# Antibody Fv design against a recombinase family protein from Eubacteriales

Target: MEGQKREWIYCAIDAPEDSGNTLKDQRQQLMDYAEQMGFEIAGSASDTGRQPFWERSGFCEFIESAKNGRTDILLLASLHCIGHTAMQLAQFQAMAGSLGIEVYSPMTGAMQFCQ

Starting Fv, with the heavy chain (HC) and light chain (LC) each numbered sequentially: VH: EVQLQQSGPELVKPGASVKMSCKASGYFFLVLDMHWVKQKPGQGLEWIGYIDPLKDTTKYNEKFKGKATLTSDKSSSTAYMELSSLTSEDSAVYYCARLNESGYWGQGTLVTVSA VL: DIVMTQSPATLSVTPGDRVSLSCRASQSISNRLHWYRQKSHESPRLLIKYATTLQSGIPSRFSGSGSGSDFTLSINSVEPEDVGVYYCQNSYSLPFTFGSGTKLEIK

Computed backbone of the complex, before any changes:
Amino acid sequence: MEGQKREWIYCAIDAPEDSGNTLKDQRQQLMDYAEQMGFEIAGSASDTGRQPFWERSGFCEFIESAKNGRTDILLLASLHCIGHTAMQLAQFQAMAGSLGIEVYSPMTGAMQFCQ
Amino acid sequence: EVQLQQSGPELVKPGASVKMSCKASGYFFLVLDMHWVKQKPGQGLEWIGYIDPLKDTTKYNEKFKGKATLTSDKSSSTAYMELSSLTSEDSAVYYCARLNESGYWGQGTLVTVSA
Amino acid sequence: DIVMTQSPATLSVTPGDRVSLSCRASQSISNRLHWYRQKSHESPRLLIKYATTLQSGIPSRFSGSGSGSDFTLSINSVEPEDVGVYYCQNSYSLPFTFGSGTKLEIK
């Protein structure tokens, strides 16, 4: 088994405010999954709103960690945290490939972007 | 495939300025820093600085502050470096490079400063 | 600035030899050390990242070891195509710095 994977926990909703505690629920779910998988936590961040993911302040913290070789995995609840259109998800796939990171969710495990 | 295509060689006079380009393809340009490196003929490598094209921010090696200016154009995925007040000490090959984990380098731009 | 010291400056070898190139940082840089080879008239090429990780497409005869301040690049059976200058590079802190290089020659 290779060395312990370092992961970044990312929580997001596309609403301007988190009136339903959705971010707290995502964070708890993701923390539990990371513990179950034995991942080392490299960091965490959350965002609200509909801006492109690369403009979100929380996601930019993840980008900084990943581009400096401090993160192996992005952990999120679902791709809805990133975007809802085929274009947004294609941009996310290109980002993941450019940064050399894997994307995980509790429902799917490692996500496959290369077909 | 990742490619960094740099502009062609420059023959310039002392005191002039030169601006060179580095066109990126094959990755998500905005999420990775673009670094610039100087190599005088027959000598080692010297880091000049980088530009973060997402934030449009720069960091410079102190030795090159006032000499080099880094910019980028998001729409064309192109990074630029301008060298000012050229002297014979500026005669070198200048590389653009992605130094964060990937190690892709442009082919270099030769600058020759001659009276 | 972190000073990267490489030794030897020149290494002359016979094909098939096992060689080791040394790189020492002036302070601990964890594993933030990368190795490049530059052949004559070419751009540097990444060989080893993060001290020990072999870059995709690089022959397995290349390996890296070390952490902290002392690092080694090893070639377990030198081939004629390995001629060039080898540089180590600090990515622990800005400014990024390179060693002065080790020139590998074939006798």

All structures and binding outcomes described here were computed, not measured.

## 1. HC L32F and HC E101Q

The variant combining HC L32F and HC E101Q was predicted to bind worse than the starting sequence. HC L32, in CDR-H1, had rested against target S98, while HC E101, in CDR-H3, had hydrogen-bonded to the backbone of target G69. The variant could not be placed reliably on the target. The bulkier ring may have fitted poorly, but the charge removal could also have contributed.

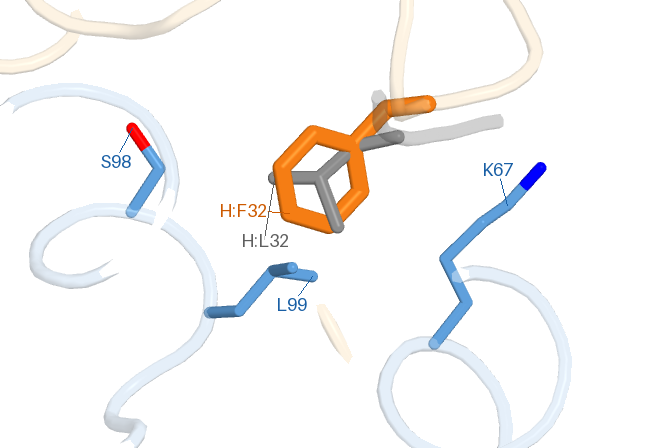
HC L32F near target K67, S98 and L99, with the old side chain in gray, the new one in orange and target residues in blue. Throughout, dashed lines are the polar contacts of just the one model drawn; the text follows the consensus of the predictions, so the two can differ.

## 2. HC L32M

On its own, HC L32M was predicted to be damaging. Methionine is hydrophobic like leucine but longer and more flexible, and no dependable binding mode emerged. The contact with helical target S98, or the loop conformation behind it, probably depended on leucine's shape.

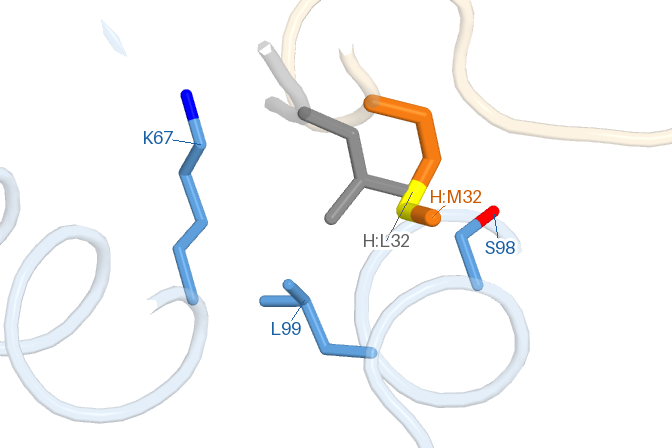
HC L32M beside target K67, S98 and L99.

## 3. HC F28V and HC L32M

Pairing HC F28V with HC L32M gave worse predicted binding. HC F28 had lain across target W54, Q91, A94 and M95, with a backbone hydrogen bond linking it to target S98. Valine would cover less of this largely nonpolar helical surface. The variant's placement was uncertain, however, as with HC L32M alone, so the cost of removing the ring remained unknown.

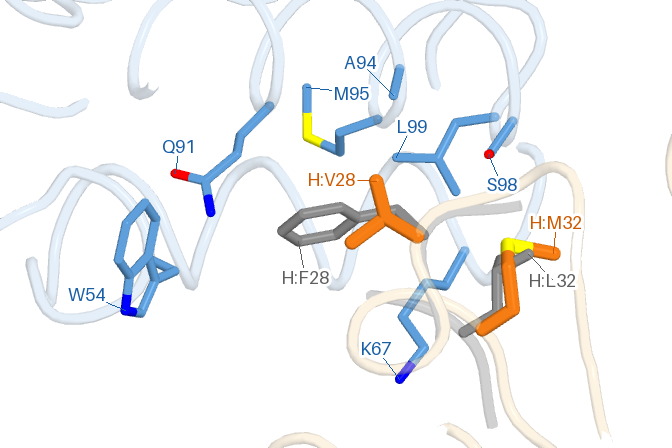
HC F28V and HC L32M with target W54, Q91, A94, M95 and S98.

## 4. HC L32I

Even the isomeric mutation HC L32I was predicted to be damaging. Isoleucine keeps leucine's volume but branches closer to the backbone, and the model yielded no trustworthy complex. Together with the methionine result, this suggested that hydrophobicity alone was insufficient opposite target S98.

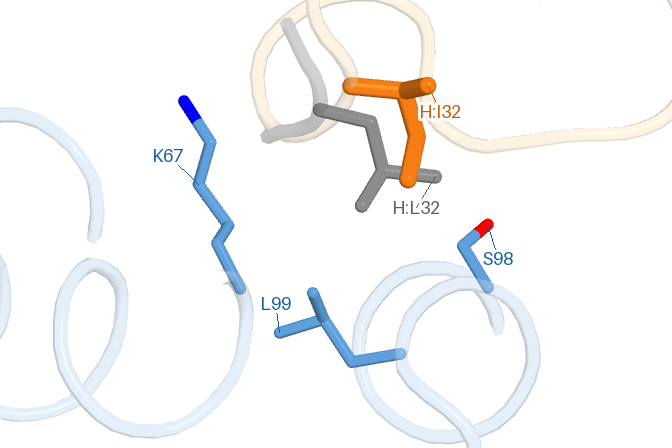
HC L32I next to target K67, S98 and L99.

## 5. HC V31D and LC Y50F

HC V31D with LC Y50F was predicted to bind worse. HC V31 had nestled against target I63, M95 and L99, whereas LC Y50, in CDR-L2, had only grazed target N68 and G69. No reliable arrangement was found for the variant. Burying a carboxylate in a hydrophobic patch was the likelier problem, though the mutations were not separated.

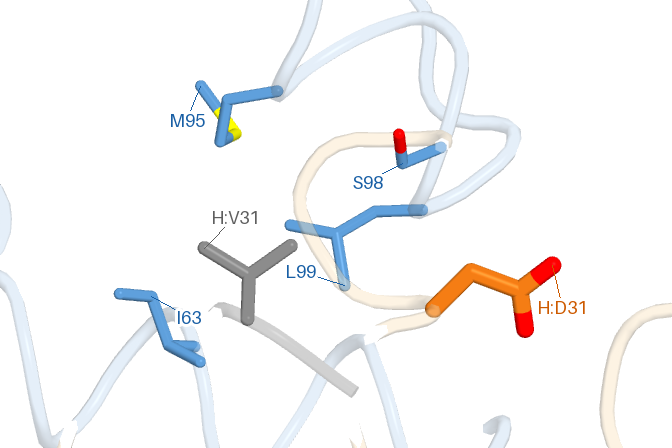
HC V31D, overlaid on the parent's pose, with target I63, M95, S98 and L99.

## 6. HC D33Y and HC N100W

Together, HC D33Y and HC N100W were predicted to be damaging. HC D33, in CDR-H1, had formed a salt bridge with target K67, and HC N100, in CDR-H3, had made no consistent target contact. The variant had no well-defined position on the target. Either the lost charge pair or the added aromatic bulk could have been responsible.

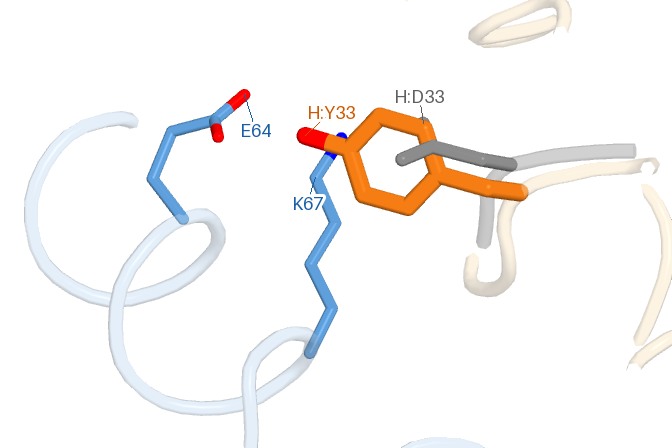
HC D33Y, superimposed on the parent's pose, near target E64 and K67.

## 7. HC V31L

Predicted binding worsened with HC V31L alone. Leucine preserved the nonpolar character facing target I63, M95 and L99, yet the complex could not be modelled with confidence. The patch apparently suited a compact side chain, with little room for a longer one.

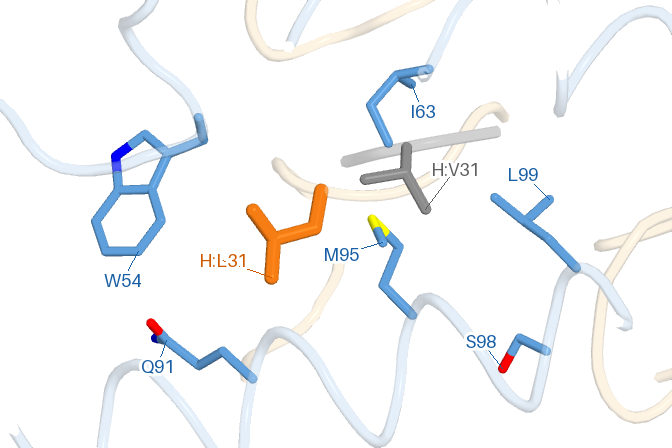
HC V31L among target W54, I63, M95 and L99.

## 8. HC Y27Q and HC L30M

The CDR-H1 pair HC Y27Q and HC L30M was predicted to bind worse. HC Y27 had only brushed target S98, and HC L30 had been similarly marginal at target W54. Such light contacts did not explain why the variant lacked a credible binding mode; one or both residues may have supported the loop's shape.

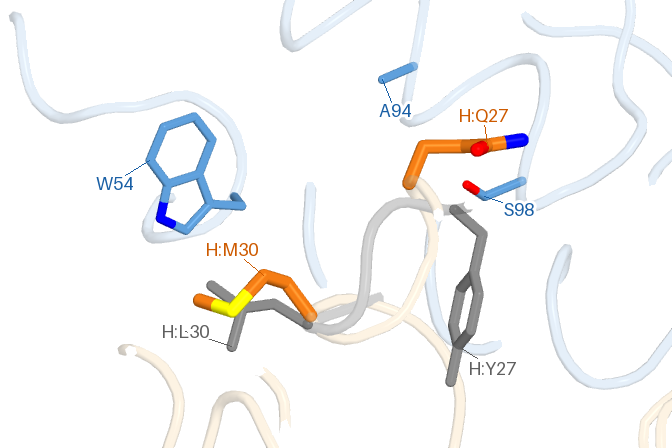
HC Y27Q and HC L30M, laid over the parent's pose, with target W54, A94 and S98.

## 9. HC E101P

HC E101P was predicted to be advantageous and was carried into the parent sequence. The hydrogen bond to the target G69 backbone disappeared, and proline made no lasting target contact. HC F28 also lost touch with target Q91, and HC V31 with target M95. The contacts therefore did not explain the gain. Proline may have restrained CDR-H3 in a useful conformation.

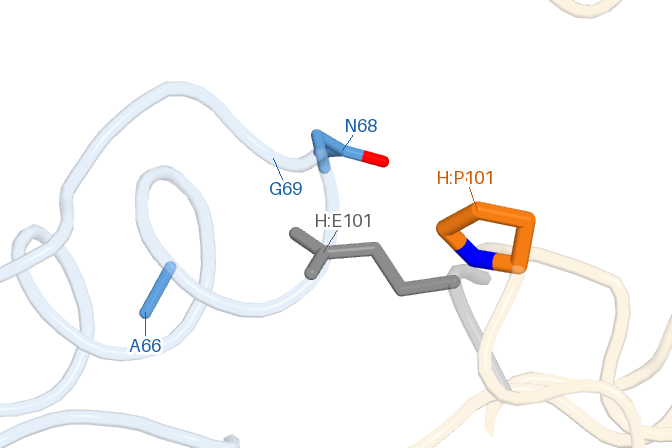
HC E101P near target A66, N68 and G69.

## 10. HC Y27Q and LC Y50F

Against the updated parent sequence, HC Y27Q with LC Y50F was predicted to bind far worse. The variant removed an aromatic ring near target S98 and a hydroxyl near target N68 and G69, and its placement became unreliable. Both tyrosines had been peripheral, so their contacts did not account for so large a loss. Neither mutation was ever tested alone.

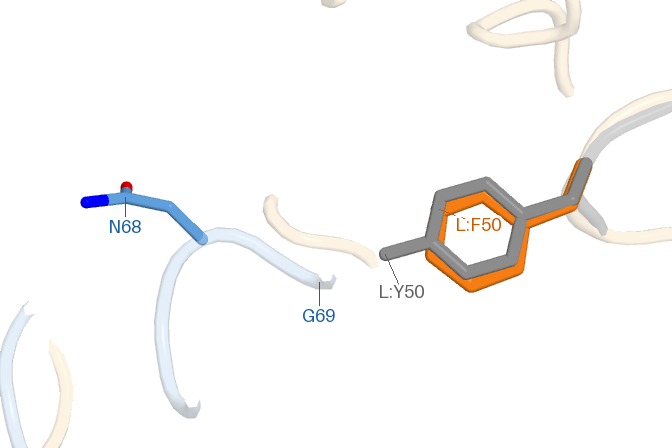
LC Y50F, mapped onto the parent's pose, beside target N68 and G69.

## 11. HC R98T and HC N100H

The variant carrying HC R98T and HC N100H was predicted to bind better and became the parent sequence. In the preceding model, HC R98 had skimmed target S98, and HC N100 had lightly touched target K67 and N68. Neither replacement engaged the target steadily, but LC Y50 settled against target G69, in a loop. The benefit was plausibly indirect, through a reshaped CDR-H3, and could not be assigned to either mutation.

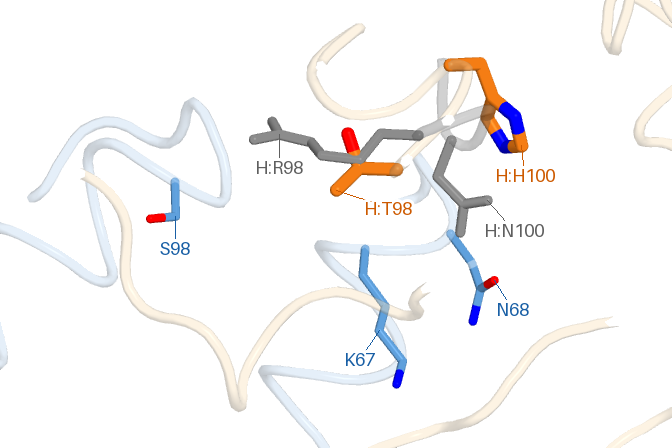
HC R98T and HC N100H with target K67, N68 and S98.

## 12. LC R32K

Although it conserved charge, LC R32K was predicted to be severely damaging. LC R32, in CDR-L1, had hydrogen-bonded to the backbone of target N68 despite lying near the positive target R70. With lysine, no convincing complex formed in the model. Lysine would keep that repulsion while lacking the reach and hydrogen-bonding geometry of arginine's guanidinium group, which may explain the loss.

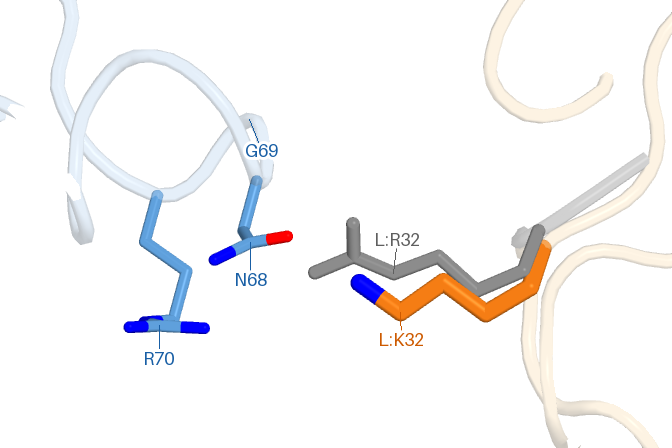
LC R32K near target N68, G69 and R70.

## 13. HC Y27H and HC D33Q

Worse binding was predicted for HC Y27H combined with HC D33Q. HC Y27 by now sat against target S98; histidine kept that contact and added a hydrogen bond, and HC S102 gained one to the same residue's backbone. Glutamine at HC 33, however, gave up the salt bridge and scarcely reached target K67, while LC R32 came near the like-charged target R6. Losing the hold on target K67 may have outweighed the new hydrogen bonds.

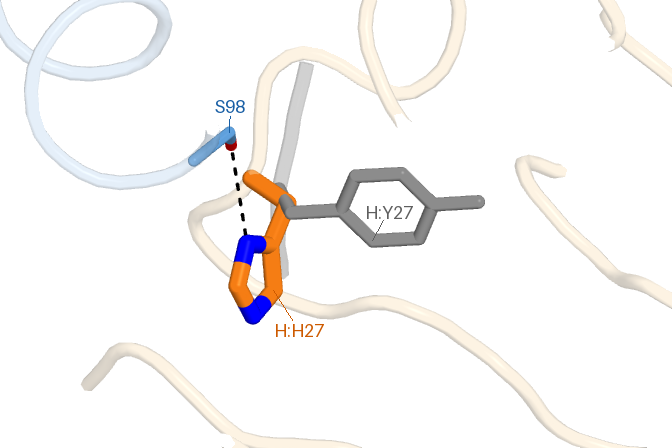
HC Y27H beside target S98.

## 14. HC Y27F

The single mutation HC Y27F was predicted to be damaging. Without the hydroxyl, close packing against target S98 dwindled to a glancing contact. The polar tip probably helped position the ring, so aromaticity alone did not replace tyrosine.

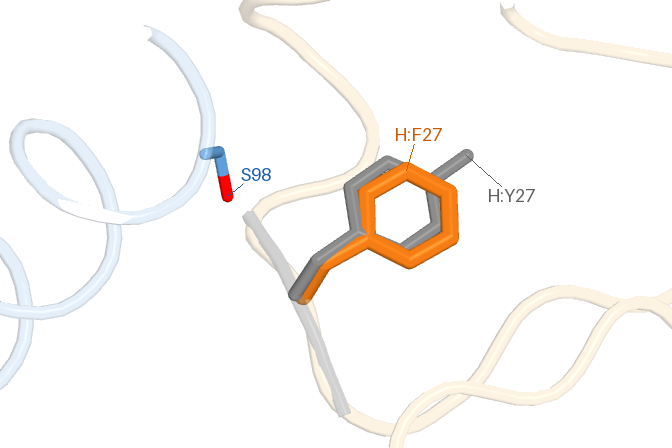
HC Y27F next to target S98.

## 15. HC D33Y and HC H100Q

HC D33Y with HC H100Q was predicted to be advantageous, and both entered the parent sequence. Tyrosine traded the salt bridge for packing against target K67 and N68 and hydrogen bonds to target E64 and N68. A ring with a polar tip can lie along lysine's aliphatic stem while bonding to its neighbours on the helix. HC L54, in CDR-H2, also reached target I63, although LC R32 approached target R6. HC 100 made no steady contact before or after.

Tyrosine was thus the likelier contributor, though it was not isolated. Its different outcome in variant 6 may have reflected the accompanying tryptophan or the earlier CDR-H3.

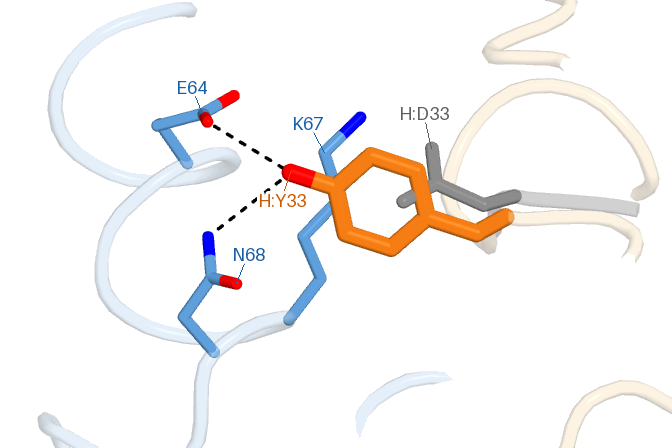
HC D33Y with target E64, K67 and N68.

## 16. HC L30I and HC Y33D

Combining HC L30I with the reversion HC Y33D was predicted to bind worse. Isoleucine met target W54 more closely than leucine had, and aspartate restored the salt bridge to target K67. However, tyrosine's bonds to target E64 and N68 were gone, and HC L32 lost contact with target S98. This was consistent with a preference for tyrosine, although HC L30I may have shared the blame.

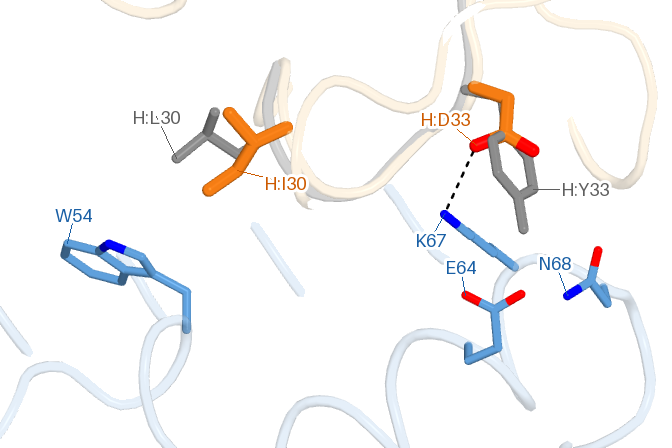
HC L30I and HC Y33D with target W54, E64, K67 and N68.

## The resulting design

The best sequence was variant 15: VH: EVQLQQSGPELVKPGASVKMSCKASGYFFLVLYMHWVKQKPGQGLEWIGYIDPLKDTTKYNEKFKGKATLTSDKSSSTAYMELSSLTSEDSAVYYCATLQPSGYWGQGTLVTVSA VL: DIVMTQSPATLSVTPGDRVSLSCRASQSISNRLHWYRQKSHESPRLLIKYATTLQSGIPSRFSGSGSGSDFTLSINSVEPEDVGVYYCQNSYSLPFTFGSGTKLEIK

It carried HC D33Y, R98T, N100Q and E101P, and was predicted to bind far better than the start, with moderate confidence in the modelled interface.

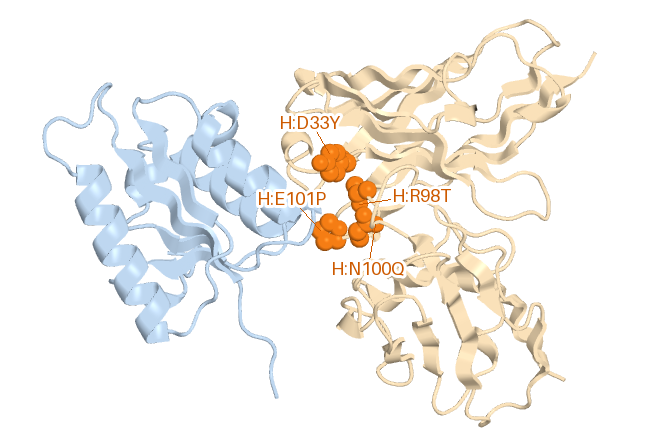
The whole complex, with the target in pale blue, the Fv in pale orange and side chains differing from the start as orange spheres.

## What the predictions favored

On the target's hydrophobic helical surface, the best model placed aromatic HC F28 against W54, Q91, A94 and M95, compact HC V31 against I63, M95 and L99, and HC L54 against W54 and I63. Beside target S98, the predictions favored tyrosine at HC 27 and leucine at HC 32.

Along target E64, K67 and N68, they favored tyrosine at HC 33, at least with the revised CDR-H3. Salt bridges from HC D52 to target K67 and HC K55 to target E64 persisted but were never probed. The target N68 backbone was best served by arginine at LC 32, despite nearby positive charges, with LC Y50 resting on target G69. In CDR-H3, proline at HC 101 was favored, as was the combination of HC T98 and Q100, all without steady target contact.

The predictions argued against lengthening HC V31, probably against charging it, and against assuming that conservative swaps were safe at HC 27, HC 32 or LC 32. An added hydrogen bond or a restored salt bridge did not guarantee better predicted binding.